The target is a soluble lytic murein transglycosylase from unclassified Spirochaetota, possibly a single domain of it.

Target sequence: MIEDMYNVLARINEIKGRFGLNKVASTPEVKAATQSFSDMVDNSSILLKKELNIDPDKPLSKGDIDKIVEYYASRNNVPASLVKSIIKAESDYNPEAISPKGAMGLMQLMPETVMSLGIENPFDPEQNIKGGIIFFKDLLNSYKGDYKLALAAYNSGKGNVDKYGGVPDFKETKDYVRKVIDYYVSDEGKIKK

Starting binder sequence: MKSVKTAKKILEKMEKHGLDPEVIEEALELMIEFAKVYTGDEEAAKEIKELLEDFKKRQKAAQ

Modelled complex:
Amino acid sequence: MIEDMYNVLARINEIKGRFGLNKVASTPEVKAATQSFSDMVDNSSILLKKELNIDPDKPLSKGDIDKIVEYYASRNNVPASLVKSIIKAESDYNPEAISPKGAMGLMQLMPETVMSLGIENPFDPEQNIKGGIIFFKDLLNSYKGDYKLALAAYNSGKGNVDKYGGVPDFKETKDYVRKVIDYYVSDEGKIKK
Amino acid sequence: MKSVKTAKKILEKMEKHGLDPEVIEEALELMIEFAKVYTGDEEAAKEIKELLEDFKKRQKAAQ
């Protein structure tokens, strides 16, 4: 129990540092600014769908999902083909996917990750993709651009990768890394051809 | 309030998909701790704790 709470606190503190959610001051003006920023983020989501020519009255197609991926991957300097490969490996493009361990949505975000990213609906494709790309980018930065380590950490957790000093000797994690890379190489081959 | 809305959505989906009660309880406990420790939102933590207790009660009644 205490060990579990300590692990949660350690993870929360790591995420706080990445998203600038550190406590600074709780003045009324800081709170008002935070509220206004949240409203701007909501309006930004509406504007993005208009910019991407996505029909709000229809379920998102795979093409619509790909447009959203391309937008956020570009802004985070992550290859869009890699993110699409993660999505295929994690959920097979099912935005309603949920795993036996509670991973949710297109990029299979765990509940604590959803909370730390400020995601209100992890089954909303845009929210899930935006958060998942940010999370993966942070992992990629932590491993100095090593995609295999970042993918391993995405699947098994940063703690496991750090403890093992590399891709853990877990069949699931090794299979995941191989699968995503295979999808990525295959997709790049199609584009080049 | 975003935390409570998120927790309700997650709980609904986890129950619909038949996840093990222990997995659902752990997820809710982590969300309670996040609300208490990270955001300091005691009201949200209390509301999410009520979701957890209601879930436990429904599980016990189903046995």

Every structure and binding effect described here is computed rather than measured.

## Candidate 1: position 14

Methionine 14, in the binder's first helix, rests against target Ile98 and Gly102. Is changing it to tyrosine predicted to make the binder hold the target more tightly?

Result: Yes, much more tightly. Tyr14 keeps those contacts, reaches target Met104 and Pro111, and hydrogen-bonds to the Gly102 backbone. The broad ring probably covers this largely nonpolar patch better than a slender methionine. This variant becomes the current lead.

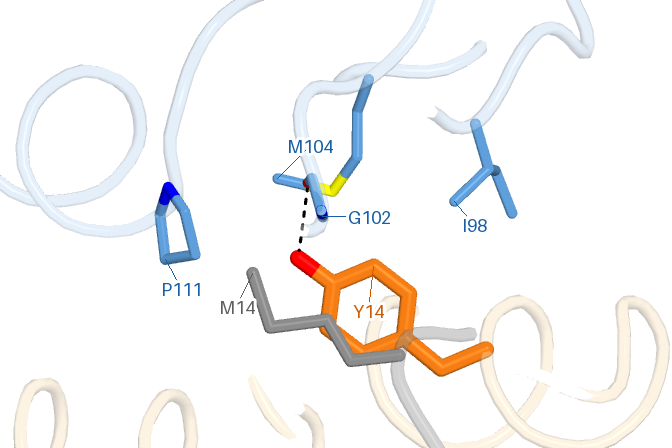
Methionine 14 to tyrosine, with the old side chain in gray, the new in orange, and target Ile98, Gly102, Met104 and Pro111 in blue. In every panel, a dashed line is a polar contact in that particular model; a bond that most other predictions lack is treated as absent in the text.

## Candidate 2: position 3

Serine 3, near the start of the binder's first helix, touches target Met115. Is serine 3 to proline likely to strengthen binding?

Result: No, it is probably neutral. Pro3 still meets Met115, as binder Thr6 now does too. A helix's first turn often tolerates proline, which may explain the indifference. The lead stays.

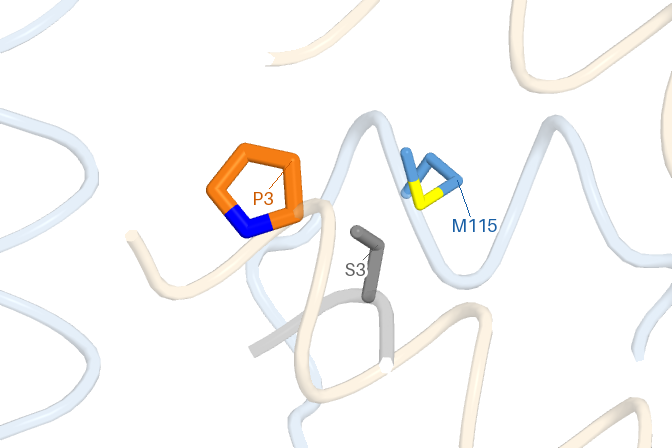
Serine 3 to proline, beside target Met115.

## Candidate 3: positions 9 and 10

In the first helix, binder Lys9 lies against target Asn121, and Ile10 against Met104 and Pro122. Are lysine 9 to proline and isoleucine 10 to phenylalanine together predicted to improve on the current lead?

Result: No, they are a large step backward and are dropped. The modelled binder finds no reliable placement. Proline may disrupt the middle of the helix, or phenylalanine may crowd the interface; the pair cannot separate these explanations.

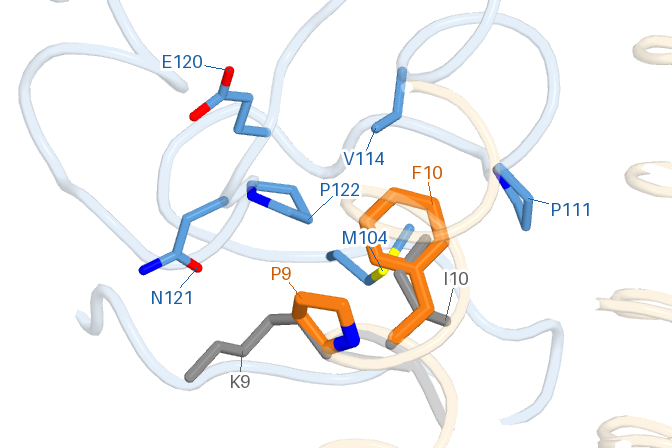
Lysine 9 to proline and isoleucine 10 to phenylalanine, overlaid on the earlier pose near target Met104, Asn121 and Pro122.

## Candidate 4: positions 34 and 38

In the second helix, binder Phe34 contacts target Met115 and Ser116, while Tyr38 contacts target Met5 and Leu9. If phenylalanine 34 to histidine and tyrosine 38 to lysine were the only differences, would predicted binding stay the same?

Result: No, it would increase, and both mutations enter the lead. The binder shifts position. His34 retains the old contacts and adds a hydrogen bond to Ser116, while Lys38 leaves Met5 and Leu9 and just grazes target Glu112. Polar side chains may suit this serine and acid, though neither mutation can be credited alone.

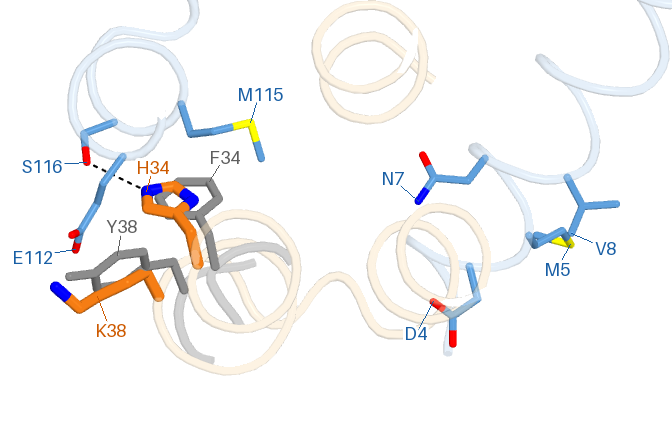
Phenylalanine 34 to histidine and tyrosine 38 to lysine, with target residues including Met5, Glu112, Met115 and Ser116.

## Candidate 5: positions 10 and 30

Binder Ile10 sits against target Met104 and Pro122, and Leu30 in the second helix brushes target Glu112. What do isoleucine 10 to leucine and leucine 30 to asparagine do to binding?

Result: They impair predicted binding and are not kept. Leu10 holds the same partners and adds target Pro111, while Asn30 remains only faintly in touch with Glu112. These contacts do not explain the loss.

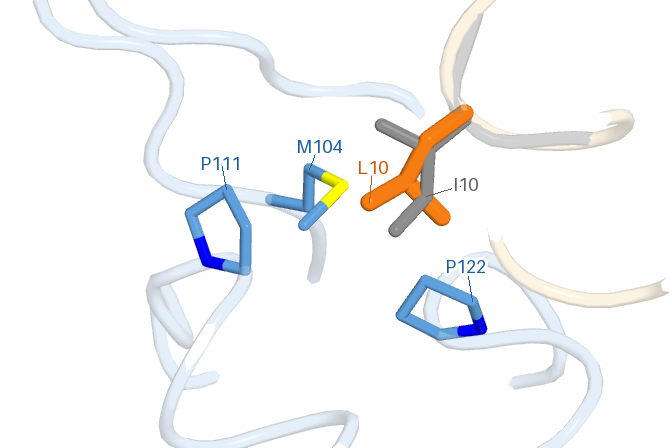
Isoleucine 10 to leucine, with the old binder overlaid on the new pose near target Met104, Pro111 and Pro122.

## Candidate 6: positions 14 and 34

Binder Tyr14 covers target Ile98, Gly102 and Met104, hydrogen-bonding to the Gly102 backbone. His34 touches target Met115 and hydrogen-bonds to Ser116. Do tyrosine 14 to leucine and histidine 34 back to phenylalanine leave affinity intact?

Result: No, predicted affinity drops sharply, and the lead stands. Leu14 loses Gly102 altogether, and Phe34 keeps its neighbours without the hydrogen bond. Binder Ile10 gains target Pro111, but Ser3 lets go of Met115 and Thr6 of Glu120. Losing the ring at 14 plausibly contributes, although the two effects are entangled.

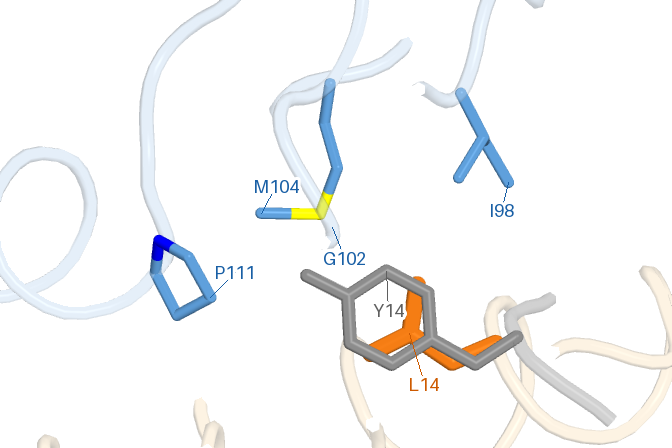
Tyrosine 14 to leucine, among target Ile98, Gly102, Met104 and Pro111.

## Candidate 7: positions 3 and 9

Binder Ser3 meets target Met115, and Lys9 meets Asn121. With serine 3 to isoleucine and lysine 9 to leucine, does the variant bind more tightly than the current lead?

Result: No, predicted binding is essentially unchanged, so neither is adopted. Both new side chains keep the same partners, suggesting that added nonpolar character achieves little without new contacts. Binder His34 loses its hydrogen bond to target Ser116 at no evident net cost.

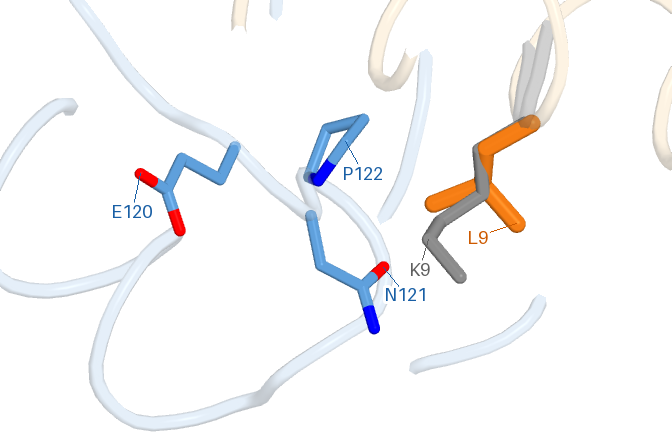
Lysine 9 to leucine, near target Glu120, Asn121 and Pro122.

## Candidate 8: position 13

Lysine 13, in the binder's first helix, forms a salt bridge with target Glu96 and leans on Phe123. Is lysine 13 to glutamate likely to strengthen binding?

Result: No, it probably weakens it greatly, and the lysine stays. Glu13 still touches Phe123, but the salt bridge is gone, and binder Ile10 loses target Pro122. Placing a negative charge near Glu96 likely turns attraction into repulsion.

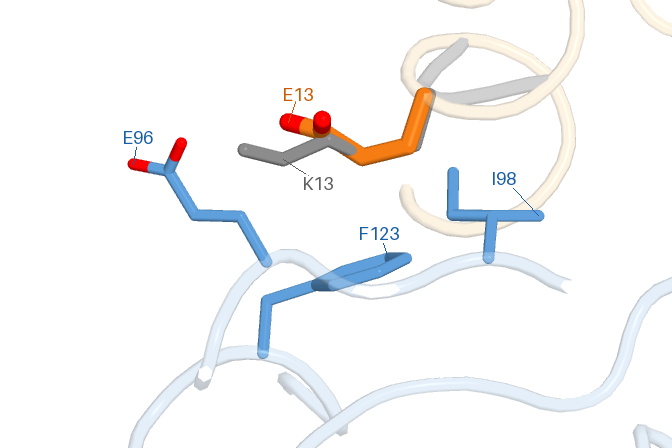
Lysine 13 to glutamate, facing target Glu96, Ile98 and Phe123.

## Candidate 9: positions 13 and 23

Binder Lys13 pairs with target Glu96 and touches Phe123, while Val23 in the second helix contacts target Lys101. Are lysine 13 to valine and valine 23 to proline predicted to be an improvement?

Result: No, they are a major setback and are discarded. No dependable binding pose emerges. Valine cannot form the salt bridge, which fits the previous loss at 13, but proline could also disturb the second helix.

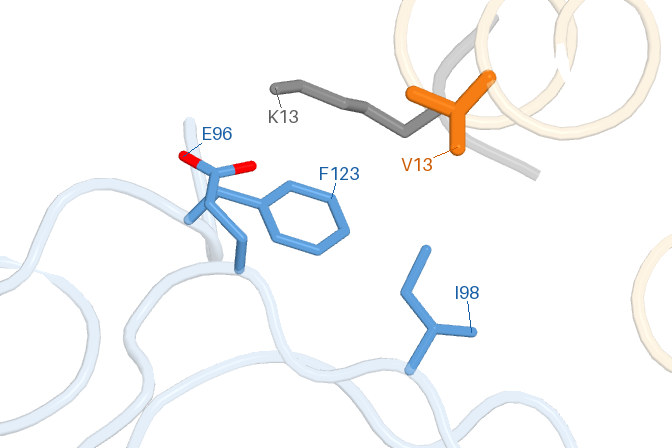
Lysine 13 to valine, overlaid on the earlier pose by target Glu96, Ile98 and Phe123.

## Candidate 10: position 3

Binder Ser3 still touches target Met115 in the current lead, which now carries His34 and Lys38. If serine 3 to proline were the only difference, would binding remain the same?

Result: Yes, it is expected to stay about the same. Pro3 again preserves the Met115 contact, so this position appears permissive in both backgrounds. Serine is retained.

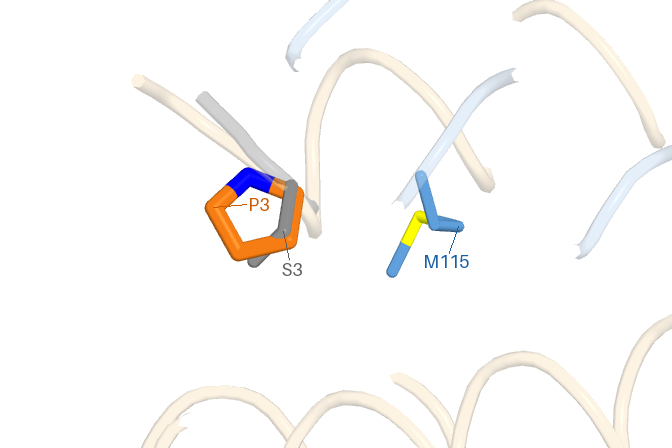
Serine 3 to proline beside target Met115, with the old binder overlaid on the new pose.

## Candidate 11: positions 9 and 30

Binder Lys9 rests on target Asn121, and Leu30 only skims Glu112. What do lysine 9 to isoleucine and leucine 30 to threonine do to binding?

Result: They enhance predicted binding, and both join the lead. Ile9 touches target Glu120 as well as Asn121, Thr30 settles against Glu112, and binder Lys5 gains a salt bridge to Glu120. These compact, branched side chains may fit more snugly, since leucine at 9 and asparagine at 30 made no such gains in earlier pairings. Their individual shares are unknown.

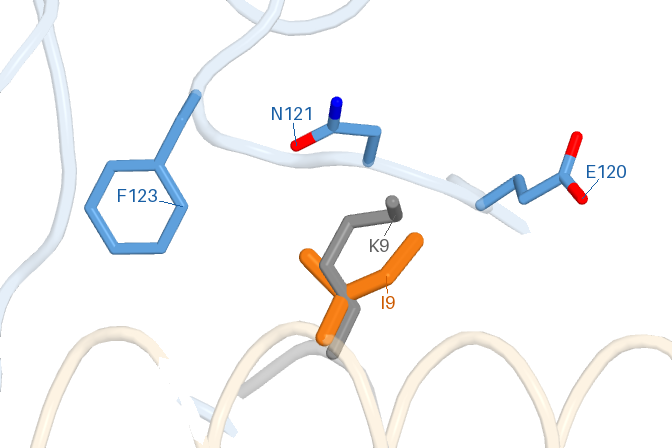
Lysine 9 to isoleucine, near target Glu120, Asn121 and Phe123.

## Candidate 12: position 19

Leucine 19, in the loop after the binder's first helix, lies against target Ile98 and Pro100. Does leucine 19 to glutamine leave affinity intact?

Result: Yes, predicted affinity is about the same, and the lead is unchanged. Gln19 exchanges the nonpolar contacts for a hydrogen bond to the backbone of target Ser99, apparently an even trade.

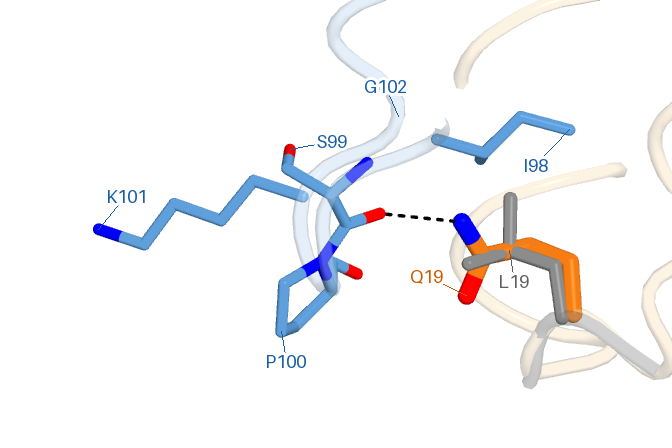
Leucine 19 to glutamine, beside target Ile98, Ser99 and Pro100.

## Candidate 13: positions 5 and 27

Binder Lys5 in the first helix forms a salt bridge with target Glu120, and Ala27 in the second touches Pro111. With lysine 5 to arginine and alanine 27 to serine, is binding tighter?

Result: No, computed binding hardly moves, and neither is kept. Arg5 maintains the salt bridge and Ser27 the Pro111 contact. Preserving charge at one site and small size at the other probably changes little.

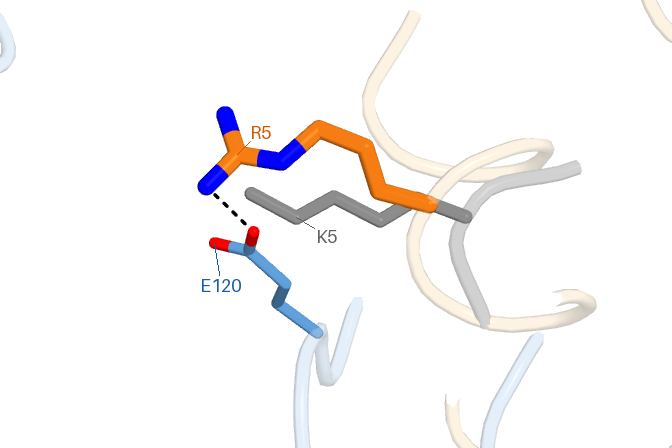
Lysine 5 to arginine, next to target Glu120.

## Candidate 14: position 14

Binder Tyr14 contacts target Ile98, Gly102 and Met104, with a hydrogen bond to the Gly102 backbone. Is tyrosine 14 to phenylalanine likely to strengthen binding?

Result: No, it is probably neutral, and tyrosine remains. Phe14 touches the same residues without the hydrogen bond. This suggests that the aromatic ring, more than the hydroxyl, accounts for the advantage over methionine.

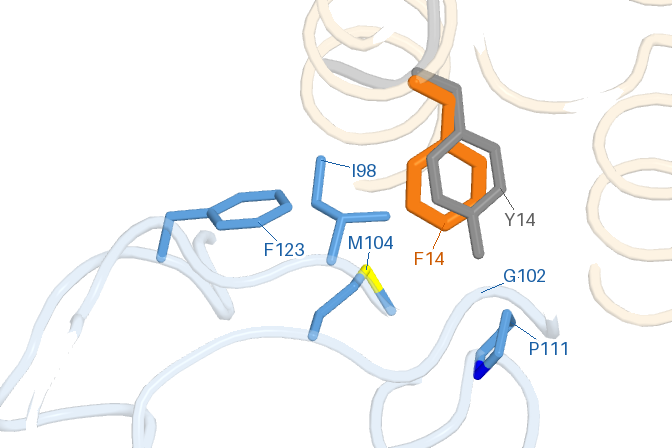
Tyrosine 14 to phenylalanine, with target residues including Ile98, Gly102 and Met104.

## Candidate 15: position 5

Binder Lys5 lies along target Glu120 and pairs with its charge. Is lysine 5 to leucine predicted to improve on the current lead?

Result: No, the two are roughly equal, so the lead stays. Leu5 touches Glu120 without a salt bridge, and the lead's bridge between binder Lys38 and target Glu112 also disappears. Both charge pairs seem dispensable, unlike the one at 13.

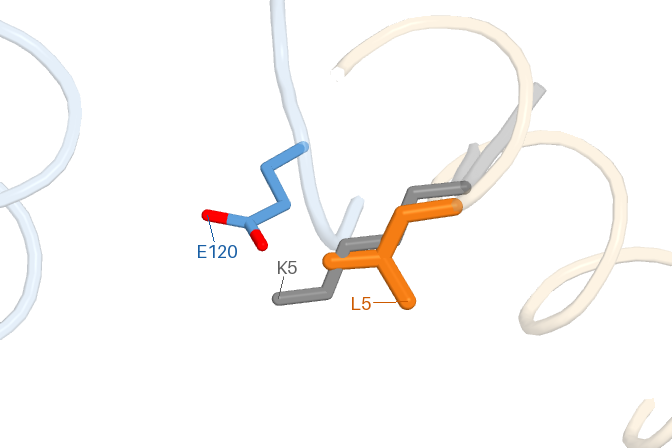
Lysine 5 to leucine, next to target Glu120.

## Candidate 16: positions 2 and 14

Binder Lys2 hydrogen-bonds to the backbone of target Gly118 and touches Glu120, while Tyr14 occupies the Ile98, Gly102 and Met104 patch. Would predicted binding remain the same with lysine 2 to serine and tyrosine 14 to arginine?

Result: No, it would fall steeply, and the pair is rejected. Ser2 scarcely reaches Glu120, Arg14 finds no stable partner, and the binder shifts. Although Ile9 gains target Phe123, binder Ile10, Leu19 and Val23 lose Pro122, Pro100 and Lys101, respectively. A charged side chain probably suits the nonpolar patch poorly, though shortening residue 2 may contribute.

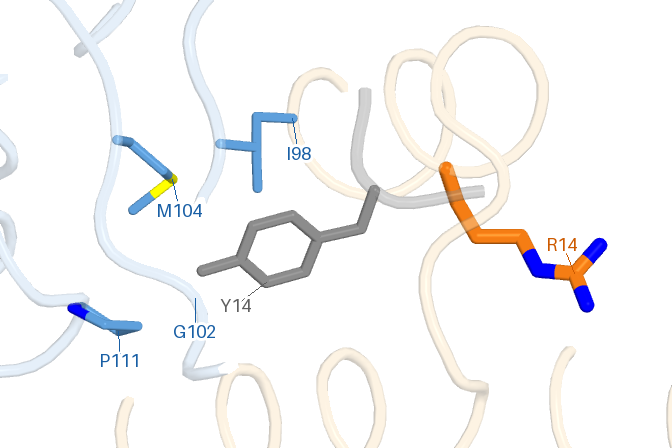
Tyrosine 14 to arginine, near target Ile98, Gly102, Met104 and Pro111.

## Candidate 17: positions 19 and 31

Binder Leu19 contacts target Ile98 and Pro100, and Met31 in the second helix contacts Pro111 and Met115. What do leucine 19 to phenylalanine and methionine 31 to leucine do to binding?

Result: They impair predicted binding and are left out. Leu31 keeps its partners, Phe19 adds target Gly102, and binder Thr6 gains Met115. However, binder Tyr14 loses Ile98, Ile10 loses Pro122, and Val23 loses Lys101. The larger ring may crowd its neighbours, but an effect of Leu31 cannot be excluded.

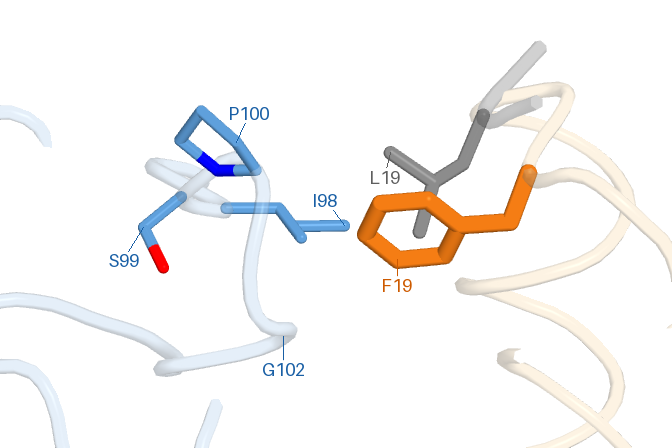
Leucine 19 to phenylalanine, beside target Ile98, Ser99, Pro100 and Gly102.

## What the predictions favor

The best design is candidate 11, predicted to bind far better than the start, with a confidently modelled interface. It carries lysine 9 to isoleucine, methionine 14 to tyrosine, leucine 30 to threonine, phenylalanine 34 to histidine and tyrosine 38 to lysine.

Final binder sequence: MKSVKTAKIILEKYEKHGLDPEVIEEALETMIEHAKVKTGDEEAAKEIKELLEDFKKRQKAAQ

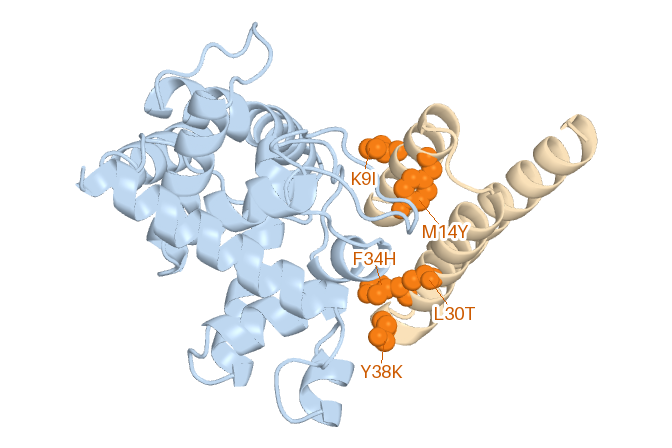
The final complex, with the target in pale blue, the binder in pale orange, and side chains that differ from the start as orange spheres.

The predictions most clearly favor an aromatic ring at binder position 14, over target Ile98, Gly102 and Met104, and a lysine at 13, opposite target Glu96. Around these, the best design places Ile10 against target Met104 and Pro122, Met31 against Pro111 and Met115, and Thr6 in hydrogen bonds with the backbone of Ile119 and Glu120.

Further support comes from pairs of mutations: branched Ile9 and Thr30, facing target Glu120 and Glu112 respectively, and polar His34 and Lys38, near Ser116 and Glu112. Binder positions 3 and 5 appear tolerant, and 19 accepts leucine or glutamine.

The predictions argue most directly against an acid at 13. With less certainty, because each came with another mutation, they disfavor leucine or arginine at 14, valine at 13, proline at 9 or 23, replacing Ile10, and a bulky ring at 19.